The target is a Crp/Fnr family transcriptional regulator from Leadbetterella byssophila.

Target sequence: MKNFALDTYAQCFIISATNLHKTMYAPIIQHVPKGMILSKPGQIYLVKKGVVREFITLNSGDEVTTQMIPEKEYFFCSSKSSRQKYQVLEASILQRMENPGPRELTSILEETLSRIELRAELLKLKRPGERLETFEKQYPNLCNRVPHYHVASLLNITPQTLSRIRRIRALRKRPPS

Starting minibinder: MSDKEESKKERKKRRKDEEEEVEEEIAEQILQIVIELFATGGIDEEDLKKILRRFKEAFRVIKKPFKDDDDDDD

Predicted starting complex, target first:
Amino acid sequence: MKNFALDTYAQCFIISATNLHKTMYAPIIQHVPKGMILSKPGQIYLVKKGVVREFITLNSGDEVTTQMIPEKEYFFCSSKSSRQKYQVLEASILQRMENPGPRELTSILEETLSRIELRAELLKLKRPGERLETFEKQYPNLCNRVPHYHVASLLNITPQTLSRIRRIRALRKRPPS
Amino acid sequence: MSDKEESKKERKKRRKDEEEEVEEEIAEQILQIVIELFATGGIDEEDLKKILRRFKEAFRVIKKPFKDDDDDDD
Repeated sequence: MKNFALDTYAQCFIISATNLHKTMYAPIIQHVPKGMILSKPGQIYLVKKGVVREFITLNSGDEVTTQMIPEKEYFFCSSKSSRQKYQVLEASILQRMENPGPRELTSILEETLSRIELRAELLKLKRPGERLETFEKQYPNLCNRVPHYHVASLLNITPQTLSRIRRIRALRKRPPS
Repeated sequence: MSDKEESKKERKKRRKDEEEEVEEEIAEQILQIVIELFATGGIDEEDLKKILRRFKEAFRVIKKPFKDDDDDDD
């Protein structure tokens, strides 16, 4: 899947950088209600409190959750040709980053790549139970905080399969009668 | 789903096609993020080259063929 030459992306990069400096002033700390989809392109956020999902709407119209972004992580709401959208999954506090320094930019890149790599690693696992276990190892208790159908989407399993796995785990915790 | 009856084989193919669409978007996202962050943050050309090399490694992982293993009864 070789889609683009580096020179082509460099031209898009120059155009995007020009547009980014025109970003309108907005509060640095934003309280965002559950369910809101973030629509301002070119914004960089730090999740101070809450959970954000990244999702893509396929050509079929179906949504696919591609990342979960919890507290203390950055994300970039890209402006160009991006199909990714960002939705707040609980009442959240986001910090908008203006003029980020090298440390913040490095954190944004590393965290985004880590989330993308986690999904790729999850999807290579054959068993849905192993996918859930690997996800929860990285993000303890996150599955309990967000709608399960978004977790199922991220793991590329059906919500019914996720429910079955979770019930089996709950039964293991019940005392014998 | 009686109006959209799919065989098990057709459902697997549809899932594979959808995941390929997602993988293409993720690859484009990585490239766009790297380029935009380079422009925004003043990361120099050497840092960009290192980042693009990491992207190629991640892209190789993402682009592995989808395995036919979603028939497990978990």

Every structure and outcome here is a model prediction, not an experimental result.

Problem: What do the substitutions R14Y, V22D and F38Y do to the starting binder, our reference?

Solution: The variant performs about the same in silico. In the binder's first helix, Tyr14 gives up arginine's salt bridge to target Asp62, Asp22 loses valine's packing against target Val64, and position 38 stays unengaged. New contacts, including one from binder Val34 to target Leu109, may compensate.

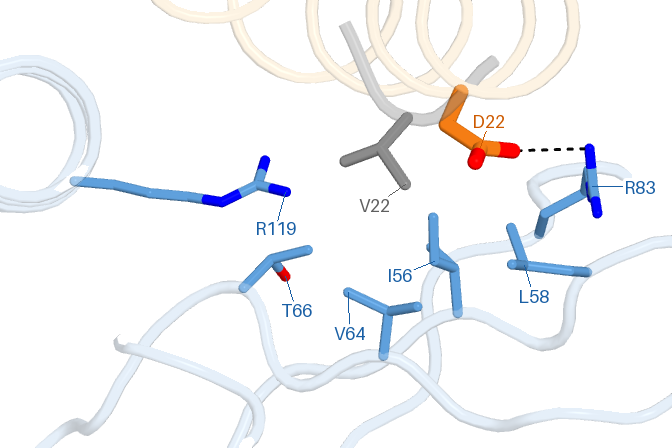
V22D near target Ile56, Val64 and Arg83, with the old side chain gray, the new one orange and target residues blue. The close-ups each come from a single predicted structure, whose polar contacts are dashed; only those that persist from model to model count as bonds in the text.

Problem: How does D72W, near the end of the binder's second helix, fare?

Solution: Predicted binding is essentially unchanged. Asp72 had no lasting contact, whereas the large tryptophan ring reaches target Pro128, Thr161 and Arg164. Extra contact here brings no evident benefit.

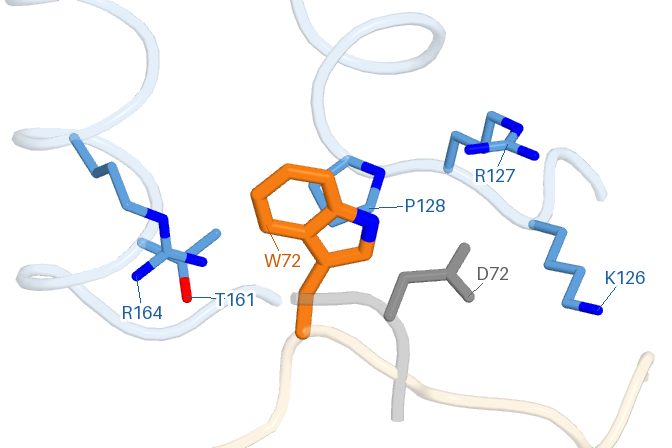
D72W with target Pro128, Thr161 and Arg164.

Problem: What about D72S at the same position?

Solution: This too matches the reference in silico. Serine, like aspartate, stays clear of the target, and position 72 appears tolerant of very different side chains.

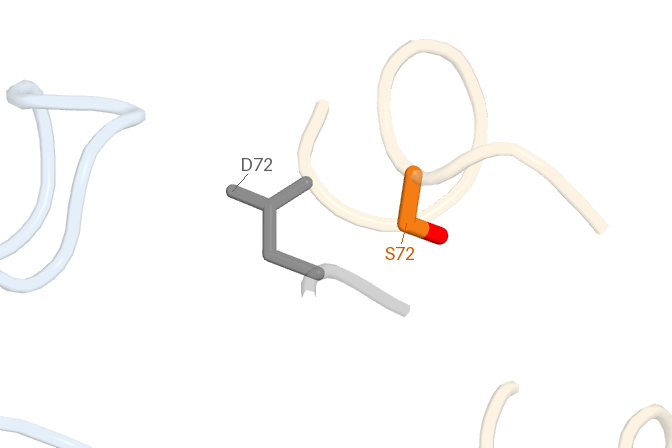
D72S, with the old binder overlaid on the new pose and no target residue near enough to draw.

Problem: What follows from E28Y, G41P and R54Q?

Solution: The prediction hardly moves. In the binder's second helix, Gln54 trades a salt bridge to target Glu110 for packing against target Leu113. Tyr28 and the loop residue Pro41 only graze the target, while binder Ile43 and Ile51 gain contacts that may offset the lost charge pair.

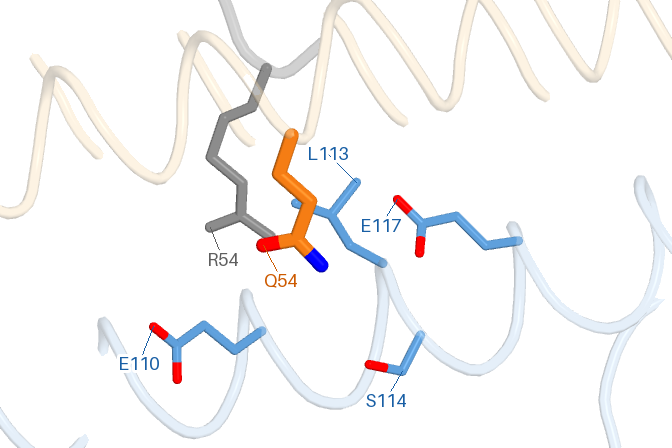
R54Q with target Glu110, Leu113, Ser114 and Glu117.

Problem: How does the binder respond to L31I, G41M and R54H?

Solution: It is predicted to bind more weakly. Met41 reaches target Pro102 and Leu105, and position 31 stays out of contact. His54 loses the bridge to target Glu110, while binder Ile51 and Ala58 also let go, so a loosened second helix may be responsible.

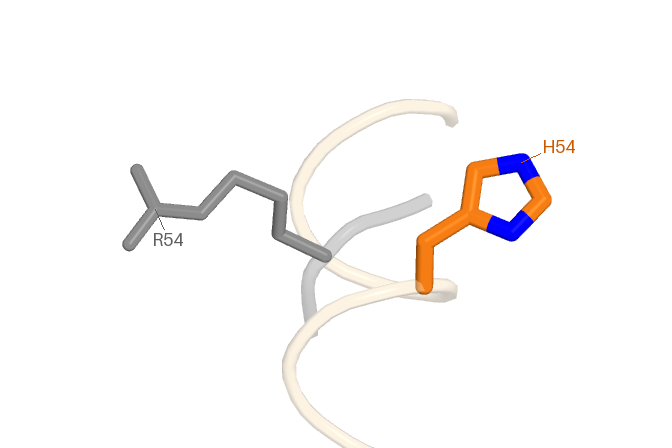
R54H, with the old binder overlaid on the new pose and no target residue within drawing range.

Problem: What is the effect of E21K, F59Y and I62V?

Solution: The variant underperforms in silico. Binder Glu21 lay against target Leu58, hydrogen-bonded to target Asn59 and paired with target Arg83. Lysine keeps none of this, plausibly because like charges repel. Binder Tyr59 makes no contact and Val62 settles against target Ala120 and Leu123, though no substitution is tested separately.

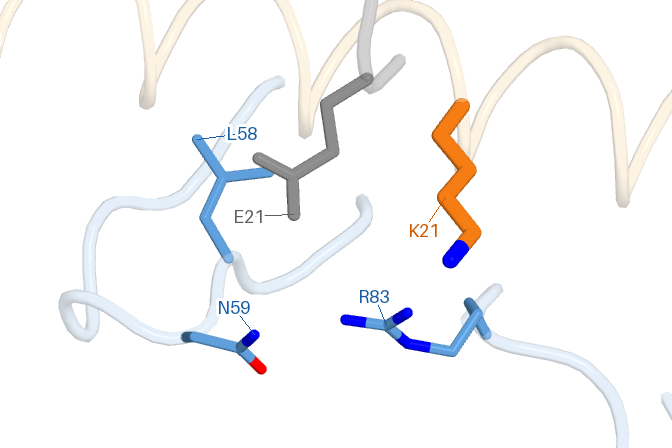
E21K with target Leu58, Asn59 and Arg83.

Problem: What happens with I30M, in the binder's first helix?

Solution: Tighter binding is predicted, and this variant becomes the reference. Isoleucine touched target Leu113 and Ile116, whereas methionine keeps only Ile116. Binder Phe55 now meets Leu113, and binder Ile51 meets target Glu110, which loses its bridge to binder Arg54. A flexible, unbranched side chain may help both helices settle on this hydrophobic patch.

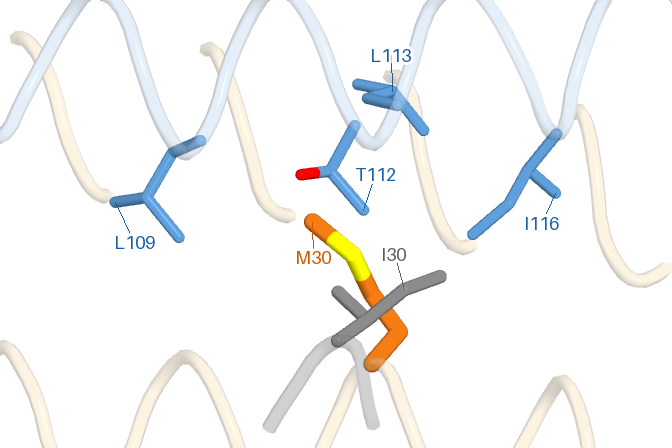
I30M with target Leu109, Thr112, Leu113 and Ile116.

Problem: Where do R14Y, T40L, G41L and F55A lead?

Solution: The variant underperforms severely in silico, and the model cannot place it reliably. Binder positions 14, 40 and 41 had little or no contact, but Phe55 rested against target Leu113. Removing that ring could leave a hydrophobic gap, although the other substitutions may contribute.

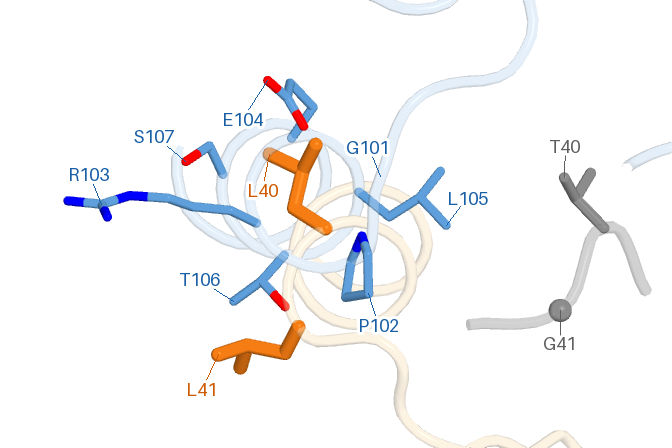
G41L and T40L near target Pro102, Leu105 and Thr106, with the variant overlaid on the earlier pose.

Problem: How do E18K, I26V, Q29N and R54S compare with the reference?

Solution: Predicted binding weakens. Binder Lys18 turns a like-charge encounter with target Asp62 into a salt bridge, and Val26 swaps target Arg119 for Thr66. However, the shorter Asn29 loses hydrogen bonds to target Glu54 and Tyr86, and Ser54 loses arginine's links to target Ser114 and Glu117. These polar losses may outweigh the gain.

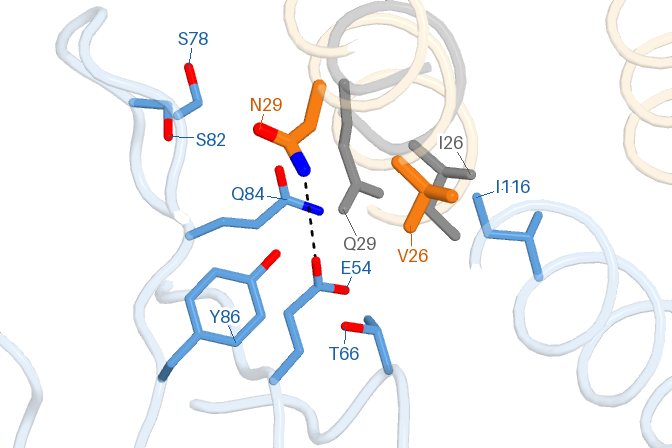
Q29N and I26V with target Glu54, Thr66, Gln84, Tyr86 and Ile116.

Problem: What comes of K16R, I33M and P65V?

Solution: The variant outperforms the reference in silico and replaces it. Binder position 16 stays out of contact, and Met33 keeps target Phe76 while releasing Leu109. Binder Val65 reaches target Leu123, which proline did not. Removing proline may also steady the second helix, but the credit belongs to the set.

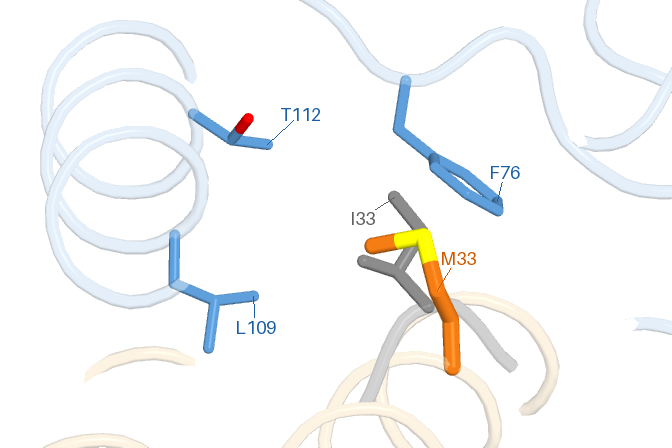
I33M with target Phe76, Leu109 and Thr112.

Problem: What if the binder takes E18L, I26V, L37S and F55Y?

Solution: It is predicted to bind much more weakly. Binder Glu18 now hydrogen-bonds to target Asn59, which leucine's side chain cannot do, and binder Glu25 loses its bridge to target Arg83. Val26 makes only faint contact, Ser37 exchanges packing against target Leu105 and Leu109 for a hydrogen bond to Thr106, and Tyr55 keeps target Leu113. The disrupted polar network is one possible cause.

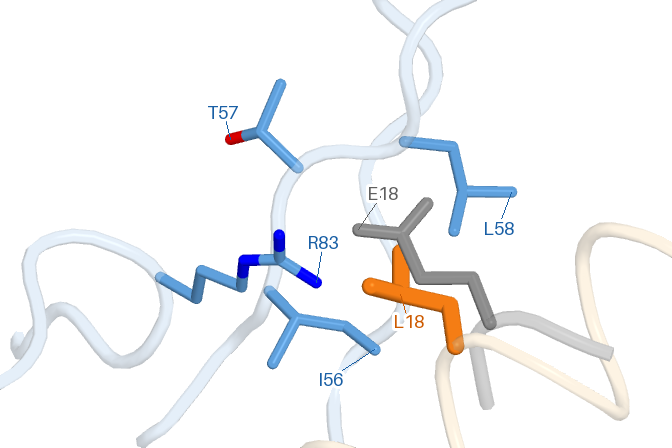
E18L with target Ile56, Leu58 and Arg83, the old binder overlaid on the new pose.

Problem: What does R54N do alone?

Solution: Predicted binding falls sharply. Asparagine still touches target Leu113 but loses both packing and a salt bridge with target Glu117. Arginine's length and charge therefore seem valuable in this reference, though the earlier variant containing R54Q shows that the setting matters.

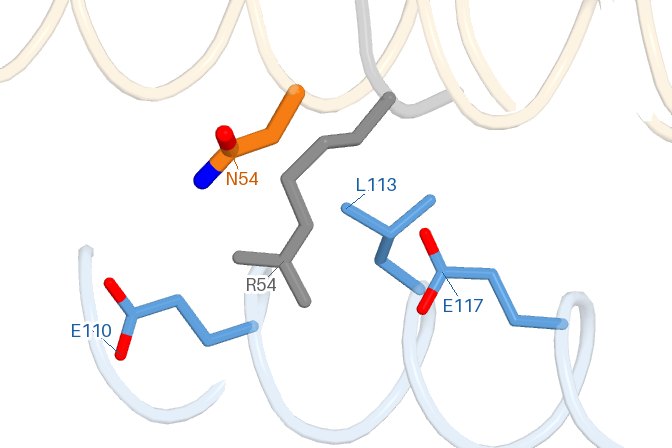
R54N with target Glu110, Leu113 and Glu117.

Problem: How does a variant with Q32R, I43V and F55Y perform?

Solution: It underperforms in silico. Binder Arg32 gains target Ser81, Val43 in the loop gains target Leu109, and Tyr55 retains target Leu113. These contacts do not explain the decline.

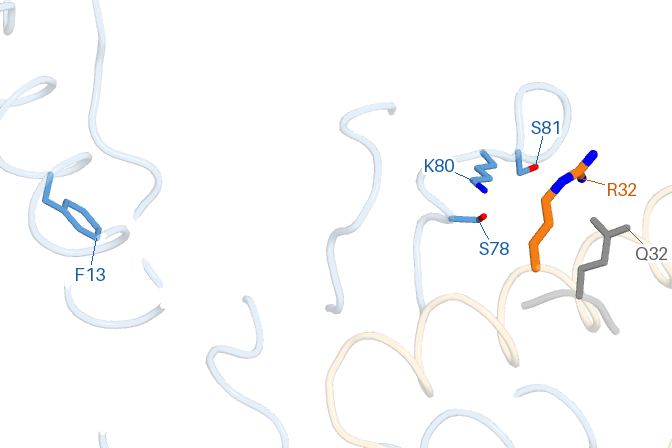
Q32R with target Ser78, Lys80 and Ser81.

Problem: What results from E18Y, E23D, R54L and F66E?

Solution: Far weaker binding is predicted, with no dependable arrangement of the complex. In the reference, binder Glu18 hydrogen-bonds to target Asn59, Glu23 pairs with target Arg119, Arg54 pairs with target Glu117, and Phe66 covers target Leu123. Each substitution alters a working contact, so none can be singled out.

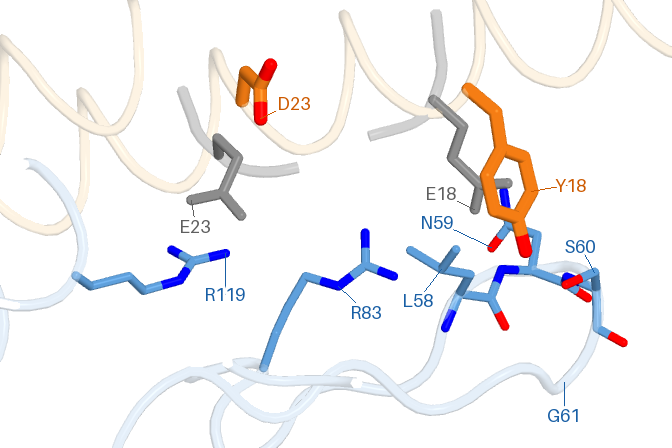
E18Y and E23D near target Leu58, Asn59 and Arg119, with the variant overlaid on the earlier pose.

Problem: And E18K, V22A and E24K, all in the first helix?

Solution: This variant underperforms by a wide margin in silico. Binder Lys18 bridges to target Asp62 but forfeits the hydrogen bonds to target Asn59. Ala22 touches target Val64 where valine touched Ile56, and position 24 remains unengaged. The new charge pair seemingly cannot make up for the other changes.

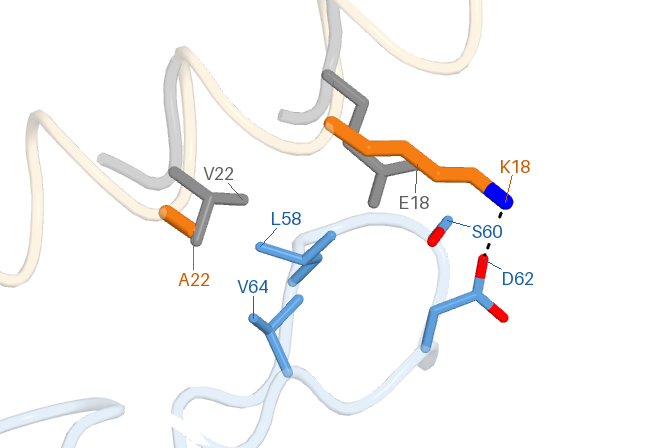
E18K and V22A with target Leu58, Asp62 and Val64, the old binder overlaid on the new pose.

Problem: What do I26V, L37S, G42R and A58I produce together?

Solution: The variant is predicted to bind more tightly and becomes the reference. Binder Val26 adds target Thr66 and Ile116 to its contact with Gln84. Ser37 largely releases target Leu105 and Leu109, while Arg42 reaches Leu105 from the loop. Binder Ile58 extends alanine's contacts to target Leu113, plausibly filling the hydrophobic patch better. I26V and L37S also appeared in losing variants, so their value may depend on their companions.

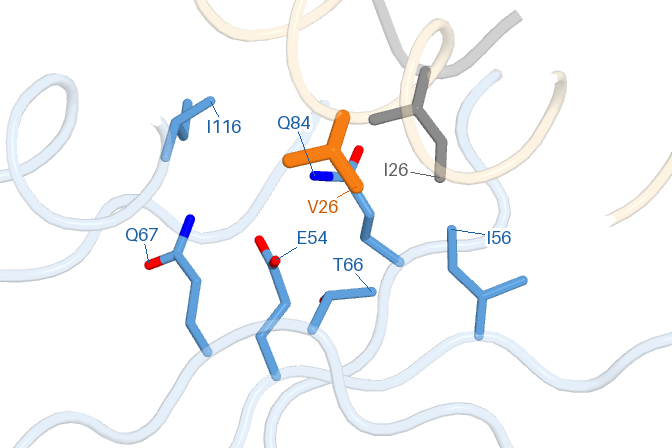
I26V with target Ile56, Thr66, Gln84 and Ile116.

Problem: What does E18K do by itself?

Solution: Weaker binding is predicted. Binder Glu18 now only brushes target Leu58 and Asn59, and lysine gains packing against Leu58 and Val64. Yet the binder repositions, and its Arg15 loses a salt bridge to target Asp62, while its Val22 leaves target Ile56. The added positive charge may unsettle these neighbors.

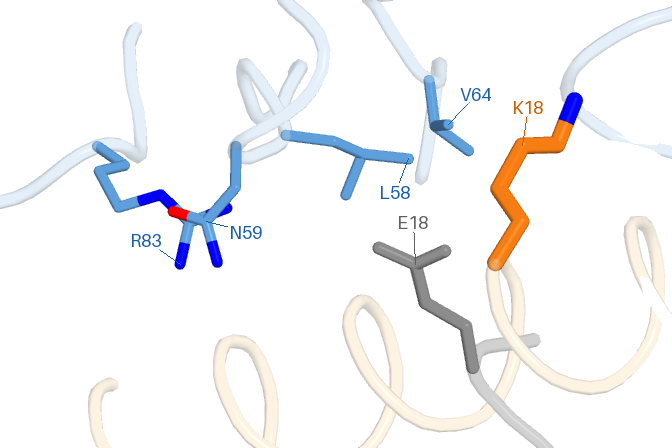
E18K with target Leu58, Asn59, Val64 and Arg83.

The best design carries K16R, I26V, I30M, I33M, L37S, G42R, A58I and P65V. It far outperforms the starting binder in silico, and its interface is modelled with confidence.

Final sequence: MSDKEESKKERKKRRRDEEEEVEEEVAEQMLQMVIESFATGRIDEEDLKKILRRFKEIFRVIKKVFKDDDDDDD

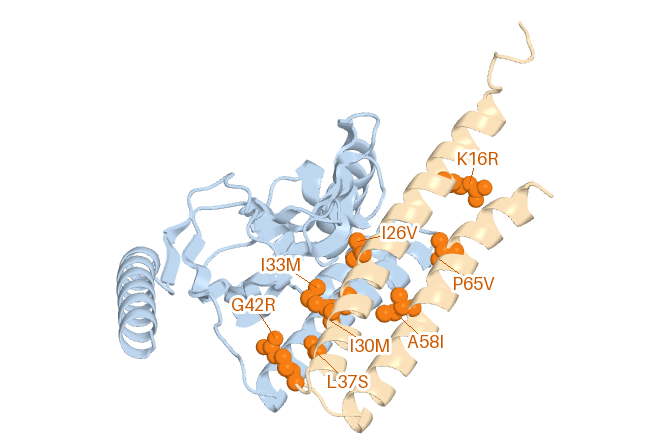
The final complex, with the target pale blue, the binder pale orange and side chains changed from the start as orange spheres.

The predictions favor hydrophobic coverage of the target helix bearing Leu109, Leu113, Ile116 and Leu123, supplied by binder Val26, Met30, Val34, Ile43, Phe55, Ile58 and Val65. Binder Val22 and Met33 extend that coverage to target Ile56 and Phe76.

Around this core, they favor long, complementary polar side chains: binder Arg54 for target Glu117, Arg15 for Asp62, Glu23 for Arg119, Glu25 for Arg83 and Gln29 for Ser79. They argue against asparagine at binder position 54 and lysine at 18, and less directly against reversing the charge at 21 or replacing Phe55. Extra bulk at binder position 72 brings no predicted reward.